# Reading a nanobody interface, one mutation at a time

The target is Tetratricopeptide repeat protein 28, from Osteoglossocephalai; the sequence shown may be one domain of it.

Target: MKLDKSPFVVVSVIGQELLTASHQGASVVVLEAALKIGTCSLKLRGSVFSALSSAYWSLGNTEKSISYMQQDLEVAKTLGEQELDTCE

Starting binder, a nanobody numbered sequentially along its chain: QVQLQESGGGLVQAGGSLRLSCAASGTIISSYNVGWYRQAPGKERELVAGINTGGTPLYADSVKGRFTISRDNAKNTVYLQMNSLKPEDTAVYYCAVFEPLTVLLSRDALYWGQGTQVTVSS

Predicted complex (target, then binder):
């Protein structure tokens, strides 16, 4: 398999596709692994927080859902103050 | 045209109960995540409760144990049962709908209702 994307991007895309396919348990495992890999892109981190919030809500873990929702909000506020996502 | 209409608000004594309704027209409400929000004078609109397309509820800590969100798909309506009401619950209550898989951030709402006033007197 040839990948032109960072490991974070590859893993986060898989996690988000699992969520879309209603595999919420697998989705949270994969998306949290993406967070451990890390990214300096606020936009990419925000999208993973949003997906995790939705996945945990479907799993009935509302505490984690709200926690990731708050982290997604903090990313959005930071992006509103910065116009550049300069991660390479 | 999608429209959301809240009803069931009013004046109630502390310790009392009210049941709010959010009736949808122009769409099928069960196709959306639905949130109830409230806004007291001079305060920001805050999330109170939500229910996803799968029927899983979530609640703000301030209302957990006292409020219950539910959905009646036959009536195309979402309810908020509010028990043990406190003066601090006084606000205009709004319902909003969201695409599936989205979180309940107010900026992401697709449609808002016009609101219903709830006033809790001591």
């Amino acid at each position: 398999m040839k990948l032109d994307k960072s490991p974070f991007v590859v893993v986060s895309v898989i996690g988000q596709e699992l969520l879309t396919a209603s595999h919420q348990g697998a989705s949270v495992v994969v998306l949290e692994a993406a967070l451990k890999i890390g990214t300096c892109s606020l936009k990419l981190r925000g999208s993973v927080f949003s997906a995790l919030s939705s996945a945990y809500w479907s799993l009935g873990n509302t505490e984690k859902s709200i926690s990731y929702m708050q982290q997604d909000l903090e990313v959005a506020k930071t992006l509103g103050e910065q116009e550049l996502d300069t991660c390479e | 045209q999608v429209q959301l209409q809240e009803s069931g608000g009013g004046l109630v004594q502390a310790g009392g109960s009210l049941r709010l309704s959010c009736a949808a027209s122009g769409t099928i409400i069960s196709s959306y995540n639905v949130g109830w929000y409230r806004q007291a004078p001079g305060k920001e609109r805050e999330l109170v409760a939500g229910i996803n397309t799968g029927g899983t509820p979530l609640y703000a800590d301030s209302v957990k144990g006292r409020f219950t969100i539910s959905r009646d798909n036959a009536k195309n309506t979402v309810y908020l049962q509010m028990n043990s009401l406190k003066p601090e619950d006084t606000a205009v209550y709004y319902c909003a709908v969201f695409e599936p898989l989205t979180v309940l951030l107010s900026r992401d709402a697709l449609y808002w209702g016009q609101g219903t006033q709830v006033t809790v007197s001591s």

Every structure and every change in binding described here is computed, not measured at the bench.

## CDR3

Problem: Suppose P100->G and T102->N were introduced together into the starting binder, our first current lead. Both residues sit in CDR3. P100 has no lasting contact with the target, and T102 only grazes the target's S54 and W57. What would happen to binding?

Solution: It would likely improve, and by a large margin, so this mutant becomes the current lead. N102 now hydrogen-bonds through its side chain to the backbone of the target's M69, rests against M69, and hydrogen-bonds to D72. The whole pose shifts too: L101 settles against S54, while V103 trades S50 and S53 for W57. An amide side chain suits a polar spot like this one, which probably helps, but the share owed to G100 is unknown.

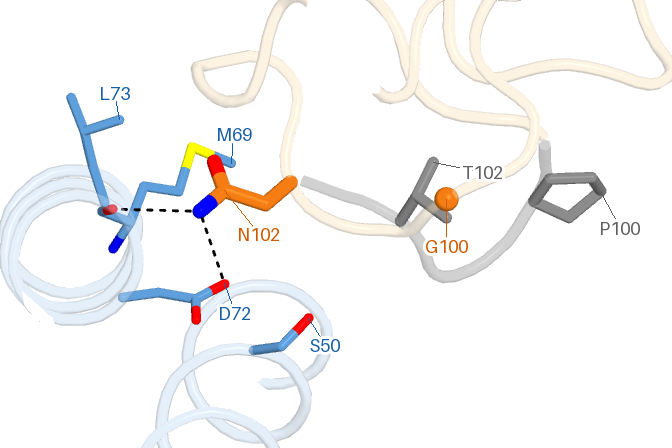
Close-up of T102->N and P100->G with target residues S50, M69, D72 and L73, the old binder laid onto the new pose; old side chains are gray, new ones orange and the target's residues blue. Only one of the repeated predictions is pictured each time, with dashes for its possible hydrogen bonds; only those that persist from model to model count as bonds in the text.

## CDR2 beside CDR3

Problem: P57 in CDR2 lightly brushes the target's W57 and T62. L101 in CDR3 lies against S54. What happens to binding in the P57->Q, L101->S variant?

Solution: It likely goes down, far below the current lead, which stays in place. Q57 brushes the same two residues as before. S101 makes only slight contact with S50 and S54, and N102 loses both its hydrogen bond to M69 and its contact with that residue. Serine is smaller and more polar than leucine, so it may hold this part of the loop less well, though the pair was tested as one.

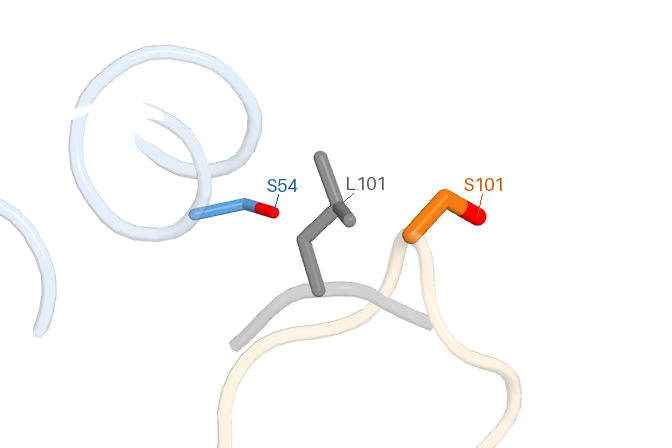
Close-up of L101->S beside the target's S54, with the old binder laid onto the new pose.

Problem: I51 in CDR2 has a glancing contact with the target's W57, and L105 in CDR3 is in contact with L73. Does combining I51->D with L105->T bring about stronger binding than that of the current lead?

Solution: No, binding is predicted to weaken greatly, and the lead is kept. The model finds no trustworthy arrangement for this mutant, so its new contacts can't be read. Both mutations replace a greasy side chain with a polar one, and D51 adds a negative charge. Losing that greasy character is a reasonable suspect, but neither mutation can be blamed alone.

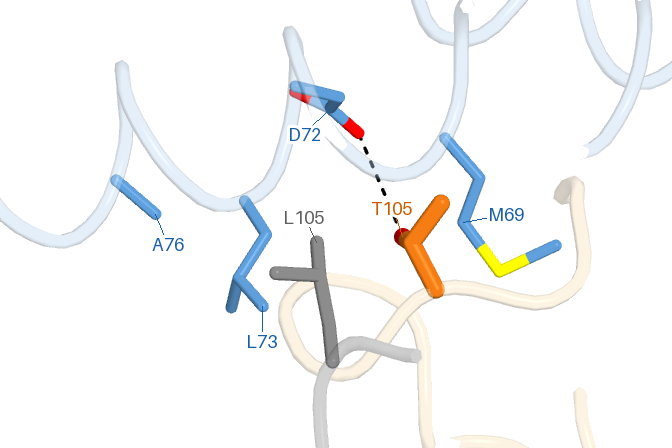
Close-up of L105->T with target residues M69, D72, L73 and A76.

## Position 102 and its surroundings

Problem: Now I28->T in CDR1 is paired with N102->T, which restores the starting residue at 102. I28 touches nothing lasting on the target, whereas N102 holds M69 and D72. Is this variant a stronger binder than the current lead?

Solution: No, it is predicted to be much weaker, and the lead stands. T102 has no lasting contact with the target, and V103 swings back from W57 to S50 and S53. G100 is still present here, yet the advantage is gone. That suggests N102 matters a great deal, since threonine's shorter side chain has no amide to offer. I28->T came along as well, so some doubt remains.

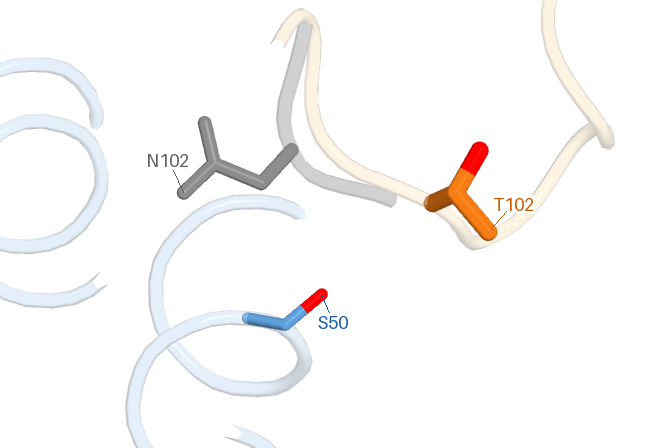
Close-up of N102->T near the target's S50, with the old binder laid onto the new pose.

Problem: How would N102->S together with L104->F change the binder's engagement with the target? N102 supplies the hydrogen bonds to M69 and D72, and L104, also in CDR3, nestles against M69 and Q70.

Solution: It is expected to weaken engagement severely, so the lead doesn't change. No reliable pose emerges from which to read contacts. Serine is shorter than asparagine and lacks its amide, while phenylalanine is bulkier than leucine. Either change could plausibly disturb the fit, and this mutant can't separate them.

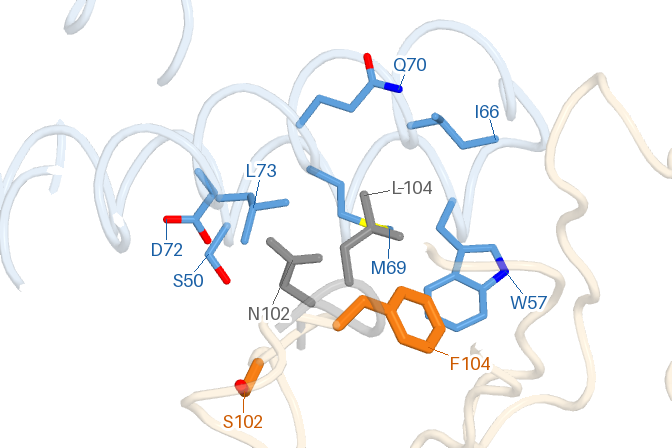
Close-up of L104->F and N102->S with target residues S50, W57, I66, M69, Q70, D72 and L73.

## From L58 to CDR3

Problem: L58 in CDR2 touches four target residues, W57, T62, I66 and M69. V103 in CDR3 touches W57 and M69. Predict the outcome of L58->N with V103->K on complex formation with the target.

Solution: Complex formation is predicted to be strongly disfavoured, and the lead is retained. The model can't place this mutant with any confidence. Two greasy side chains facing mostly greasy target residues have become a polar one and a positively charged one, a poor match that probably accounts for the loss.

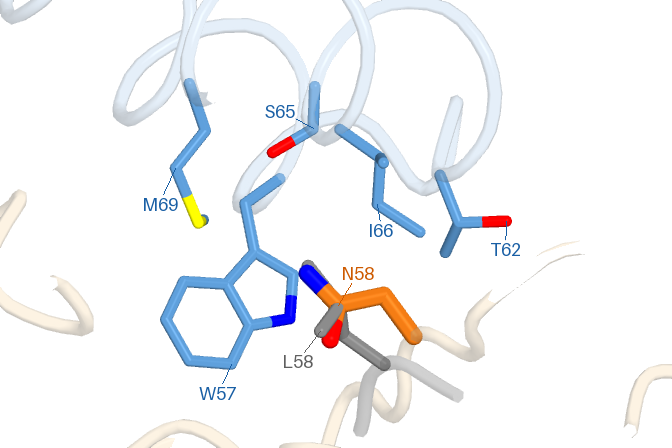
Close-up of L58->N with target residues W57, T62, S65, I66 and M69.

Problem: Suppose T56->V in CDR2 and L101->P in CDR3 were introduced into the binder. T56 lies against the target's W57 and hydrogen-bonds to it through its own backbone; L101 leans on S54. What would happen to binding?

Solution: It would probably improve, plainly though not hugely, and this mutant becomes the current lead. V56 keeps both contacts with W57, as it can, because that hydrogen bond never depended on the side chain. P101 now reaches S50 as well as S54. Valine's greasier surface may suit W57 better, but the two mutations share the credit.

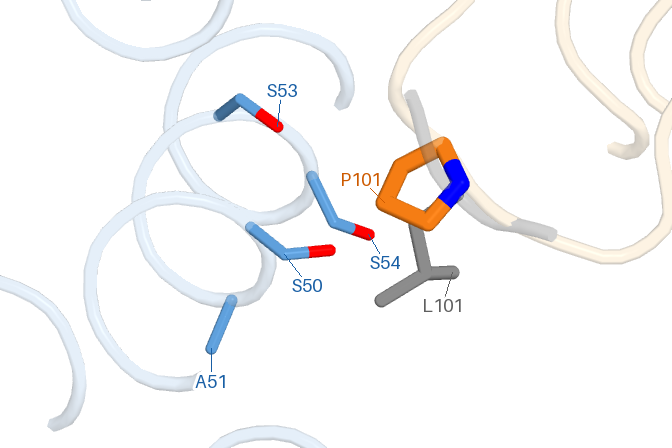
Close-up of L101->P with target residues S50, A51, S53 and S54.

Problem: What happens to binding in the N33->E, L58->N variant? N33 in CDR1 sits against the target's W57, and L58 touches W57, T62 and I66 in the current lead.

Solution: It likely goes down, and steeply, so the lead carries on. Once more there is no dependable pose. L58->N has now appeared with two different partners, and both mutants fare very badly. That fits a need for a greasy side chain at 58, although E33 also brings a negative charge towards an aromatic residue.

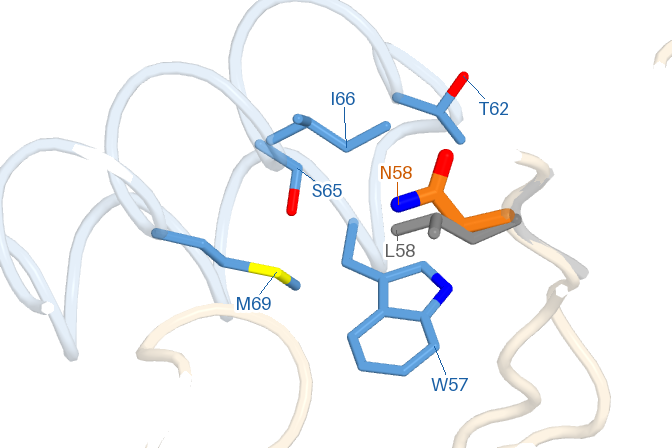
Close-up of L58->N with target residues W57, T62, S65, I66 and M69, the variant laid onto the earlier design's pose.

Problem: G50 in CDR2 has only a slight contact with the target's W57, while L104 touches M69 and Q70. Does G50->K with L104->G bring about stronger binding than that of the current lead?

Solution: No, much weaker binding is predicted, and the lead is unchanged. The contacts of the mutant can't be trusted. Glycine at 104 removes the side chain that met M69 and Q70, and lysine puts a long, charged one where there was none. Both are plausible causes.

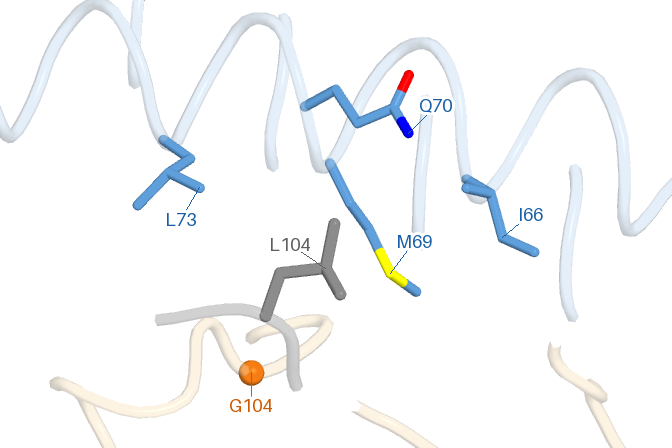
Close-up of L104->G with target residues I66, M69, Q70 and L73, the variant laid onto the earlier design's pose.

## CDR2, then CDR3 again

Problem: Two CDR2 neighbours change next, I51->L and N52->D. I51 just reaches the target's W57, and N52 rests firmly against it. Is the variant a stronger binder than the current lead?

Solution: No, it is predicted to be far weaker, and the lead holds. Yet the listed contacts look the same: L51 still just reaches W57, and D52 still rests against it. Contacts alone don't explain the fall. The new negative charge of D52 beside an aromatic ring is one possible cause.

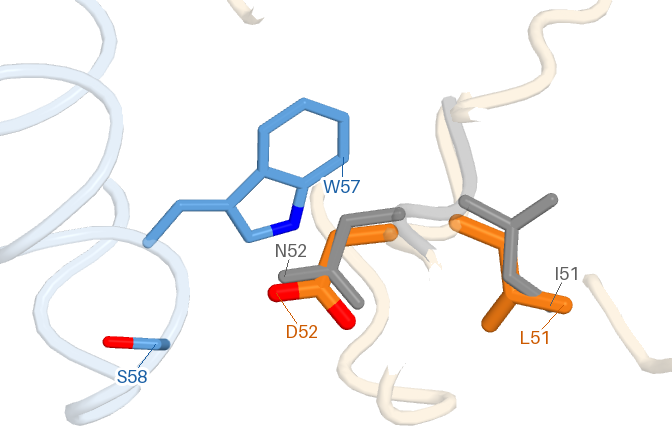
Close-up of N52->D and I51->L with target residues W57 and S58.

Problem: How would L58->P and P101->G change the binder's engagement with the target? L58 covers W57, T62 and I66, and P101 meets S50 and S54.

Solution: It is expected to weaken engagement sharply, leaving the lead as it was. No firm pose is available. Proline is greasy but smaller and more rigid than leucine, so greasiness alone may not be enough at 58. Glycine at 101 also gives up a side chain, so the blame may be shared.

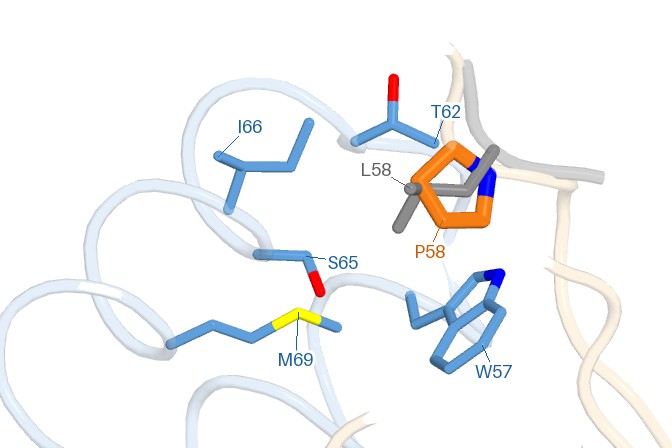
Close-up of L58->P with target residues W57, T62, S65, I66 and M69, the variant laid onto the earlier design's pose.

Problem: Predict the outcome of I51->W with L104->M on complex formation. I51 grazes the target's W57; L104 touches M69 and Q70.

Solution: Complex formation is predicted to be strongly disfavoured, and the lead remains. M104 keeps both of its contacts and even adds I66, while W51 still only grazes W57. What disappears is N33's contact with W57. The much larger tryptophan may be crowding its surroundings, but this is a guess.

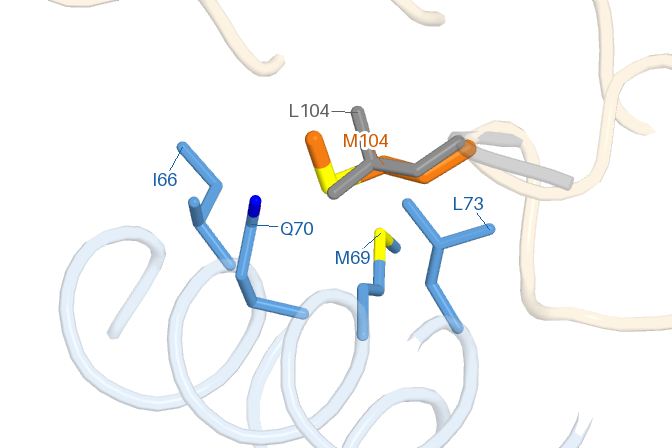
Close-up of L104->M with target residues I66, M69, Q70 and L73.

Problem: Suppose P57->Q, seen once already, returned with S106->L in CDR3. P57 brushes the target's W57 and T62, and S106 has no lasting contact. What would happen to binding?

Solution: It would likely improve by a plain margin, and this mutant becomes the current lead. Q57 brushes the same residues, and L106 still touches nothing lasting, so the contacts don't explain the gain. It does show that Q57 can be tolerated, which shifts suspicion for the earlier failure towards S101.

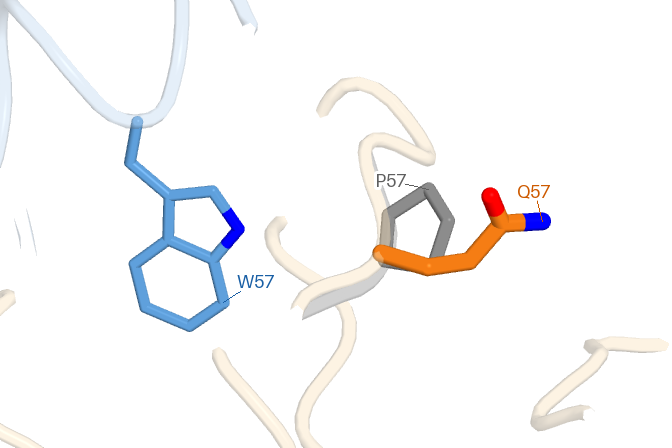
Close-up of P57->Q beside the target's W57.

## L58, N102, N33 and L104

Problem: What happens to binding in the L58->Y, N102->A variant? L58 touches W57, T62 and I66, and N102 hydrogen-bonds to D72 and the backbone of M69.

Solution: It likely goes down a long way, so the lead is kept. The pose is too uncertain to interpret. Alanine can't make the side-chain hydrogen bonds of asparagine, and tyrosine is larger than leucine and carries a polar hydroxyl. Either could contribute.

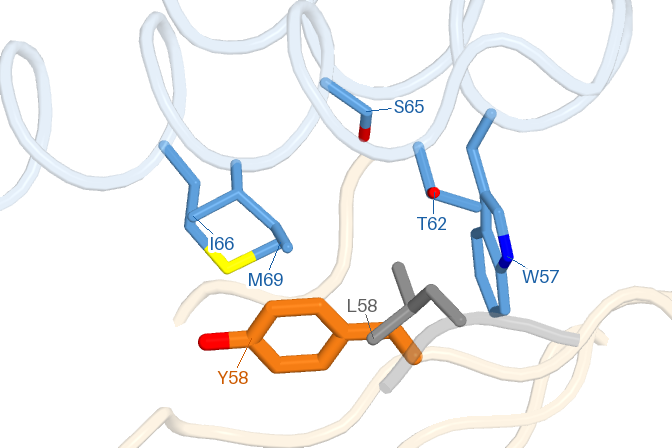
Close-up of L58->Y with target residues W57, T62, S65, I66 and M69.

Problem: Does N33->D with L58->G bring about stronger binding than that of the current lead? N33 lies against the target's W57, which L58 also touches, along with T62 and I66.

Solution: No, binding is predicted to weaken greatly, and the lead survives. The model again offers no pose to rely on. Glycine leaves position 58 without a side chain to cover those three residues, a likely cause, while D33 adds a negative charge near W57.

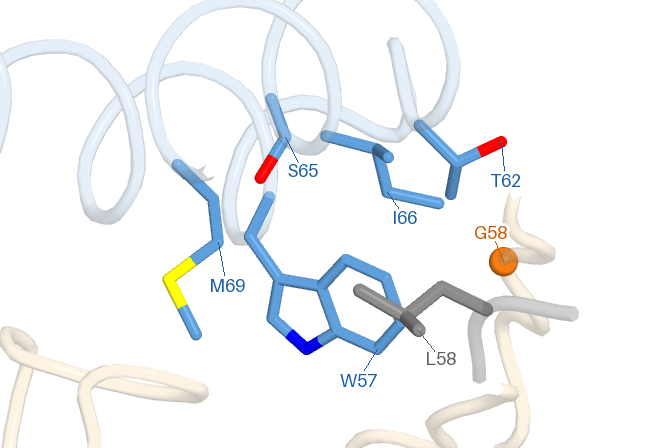
Close-up of L58->G with target residues W57, T62, S65, I66 and M69.

Problem: Is the N33->A, L104->I variant a stronger binder than the current lead? N33 sits against W57, and L104 against M69 and Q70.

Solution: No, it is predicted to be much weaker, and the lead isn't replaced. A33 still meets W57, but I104 exchanges Q70 for W57 while keeping M69. Isoleucine has leucine's size but a different shape, which may explain the shift; the loss of N33's polar group may matter too.

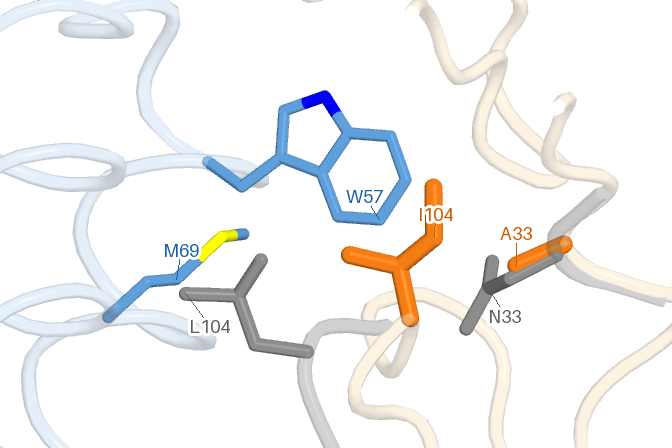
Close-up of L104->I and N33->A with target residues W57 and M69, the old binder laid onto the new pose.

The best design overall is therefore the P57->Q, S106->L mutant, which also carries T56->V, P100->G, L101->P and T102->N. Its predicted binding is far better than that of the starting binder.

Final binder: QVQLQESGGGLVQAGGSLRLSCAASGTIISSYNVGWYRQAPGKERELVAGINTGGVQLYADSVKGRFTISRDNAKNTVYLQMNSLKPEDTAVYYCAVFEGPNVLLLRDALYWGQGTQVTVSS

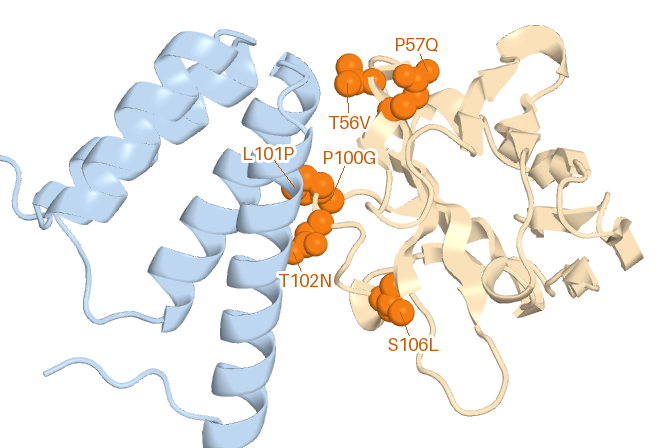
The whole final complex, with the target in pale blue, the binder in pale orange and the side chains that differ from the start as orange spheres.

## What this target wants from a binder

The predictions favor a binder that gathers around the target's W57. N33, N52, V56, L58 and V103 all meet it in the final model. At 58 they favor leucine: asparagine, proline, tyrosine and glycine all appear only in much weaker mutants, always with a partner mutation. At 33 and 52 they favor keeping asparagine and avoiding a negative charge, though this too was never tested alone.

At 102 the predictions favor asparagine, whose side chain serves M69 and D72; threonine, serine and alanine all accompany large losses. At 104 leucine is the safest choice, since phenylalanine, glycine, methionine and isoleucine all sit in failed pairs. Greasy residues also look sensible at 103, facing W57 and M69, and at 105, facing L73, but each rests on one paired test. Proline at 101, near S54, does better than serine or glycine in the company each one kept.

Position 56 can be greasy, because its hydrogen bond to W57 comes from the backbone. In the final model K64, a framework residue, also forms a salt bridge with the target's E63, a contact worth preserving. The benefit of Q57 and L106 has no visible explanation, so it is better kept as a pair than turned into a rule.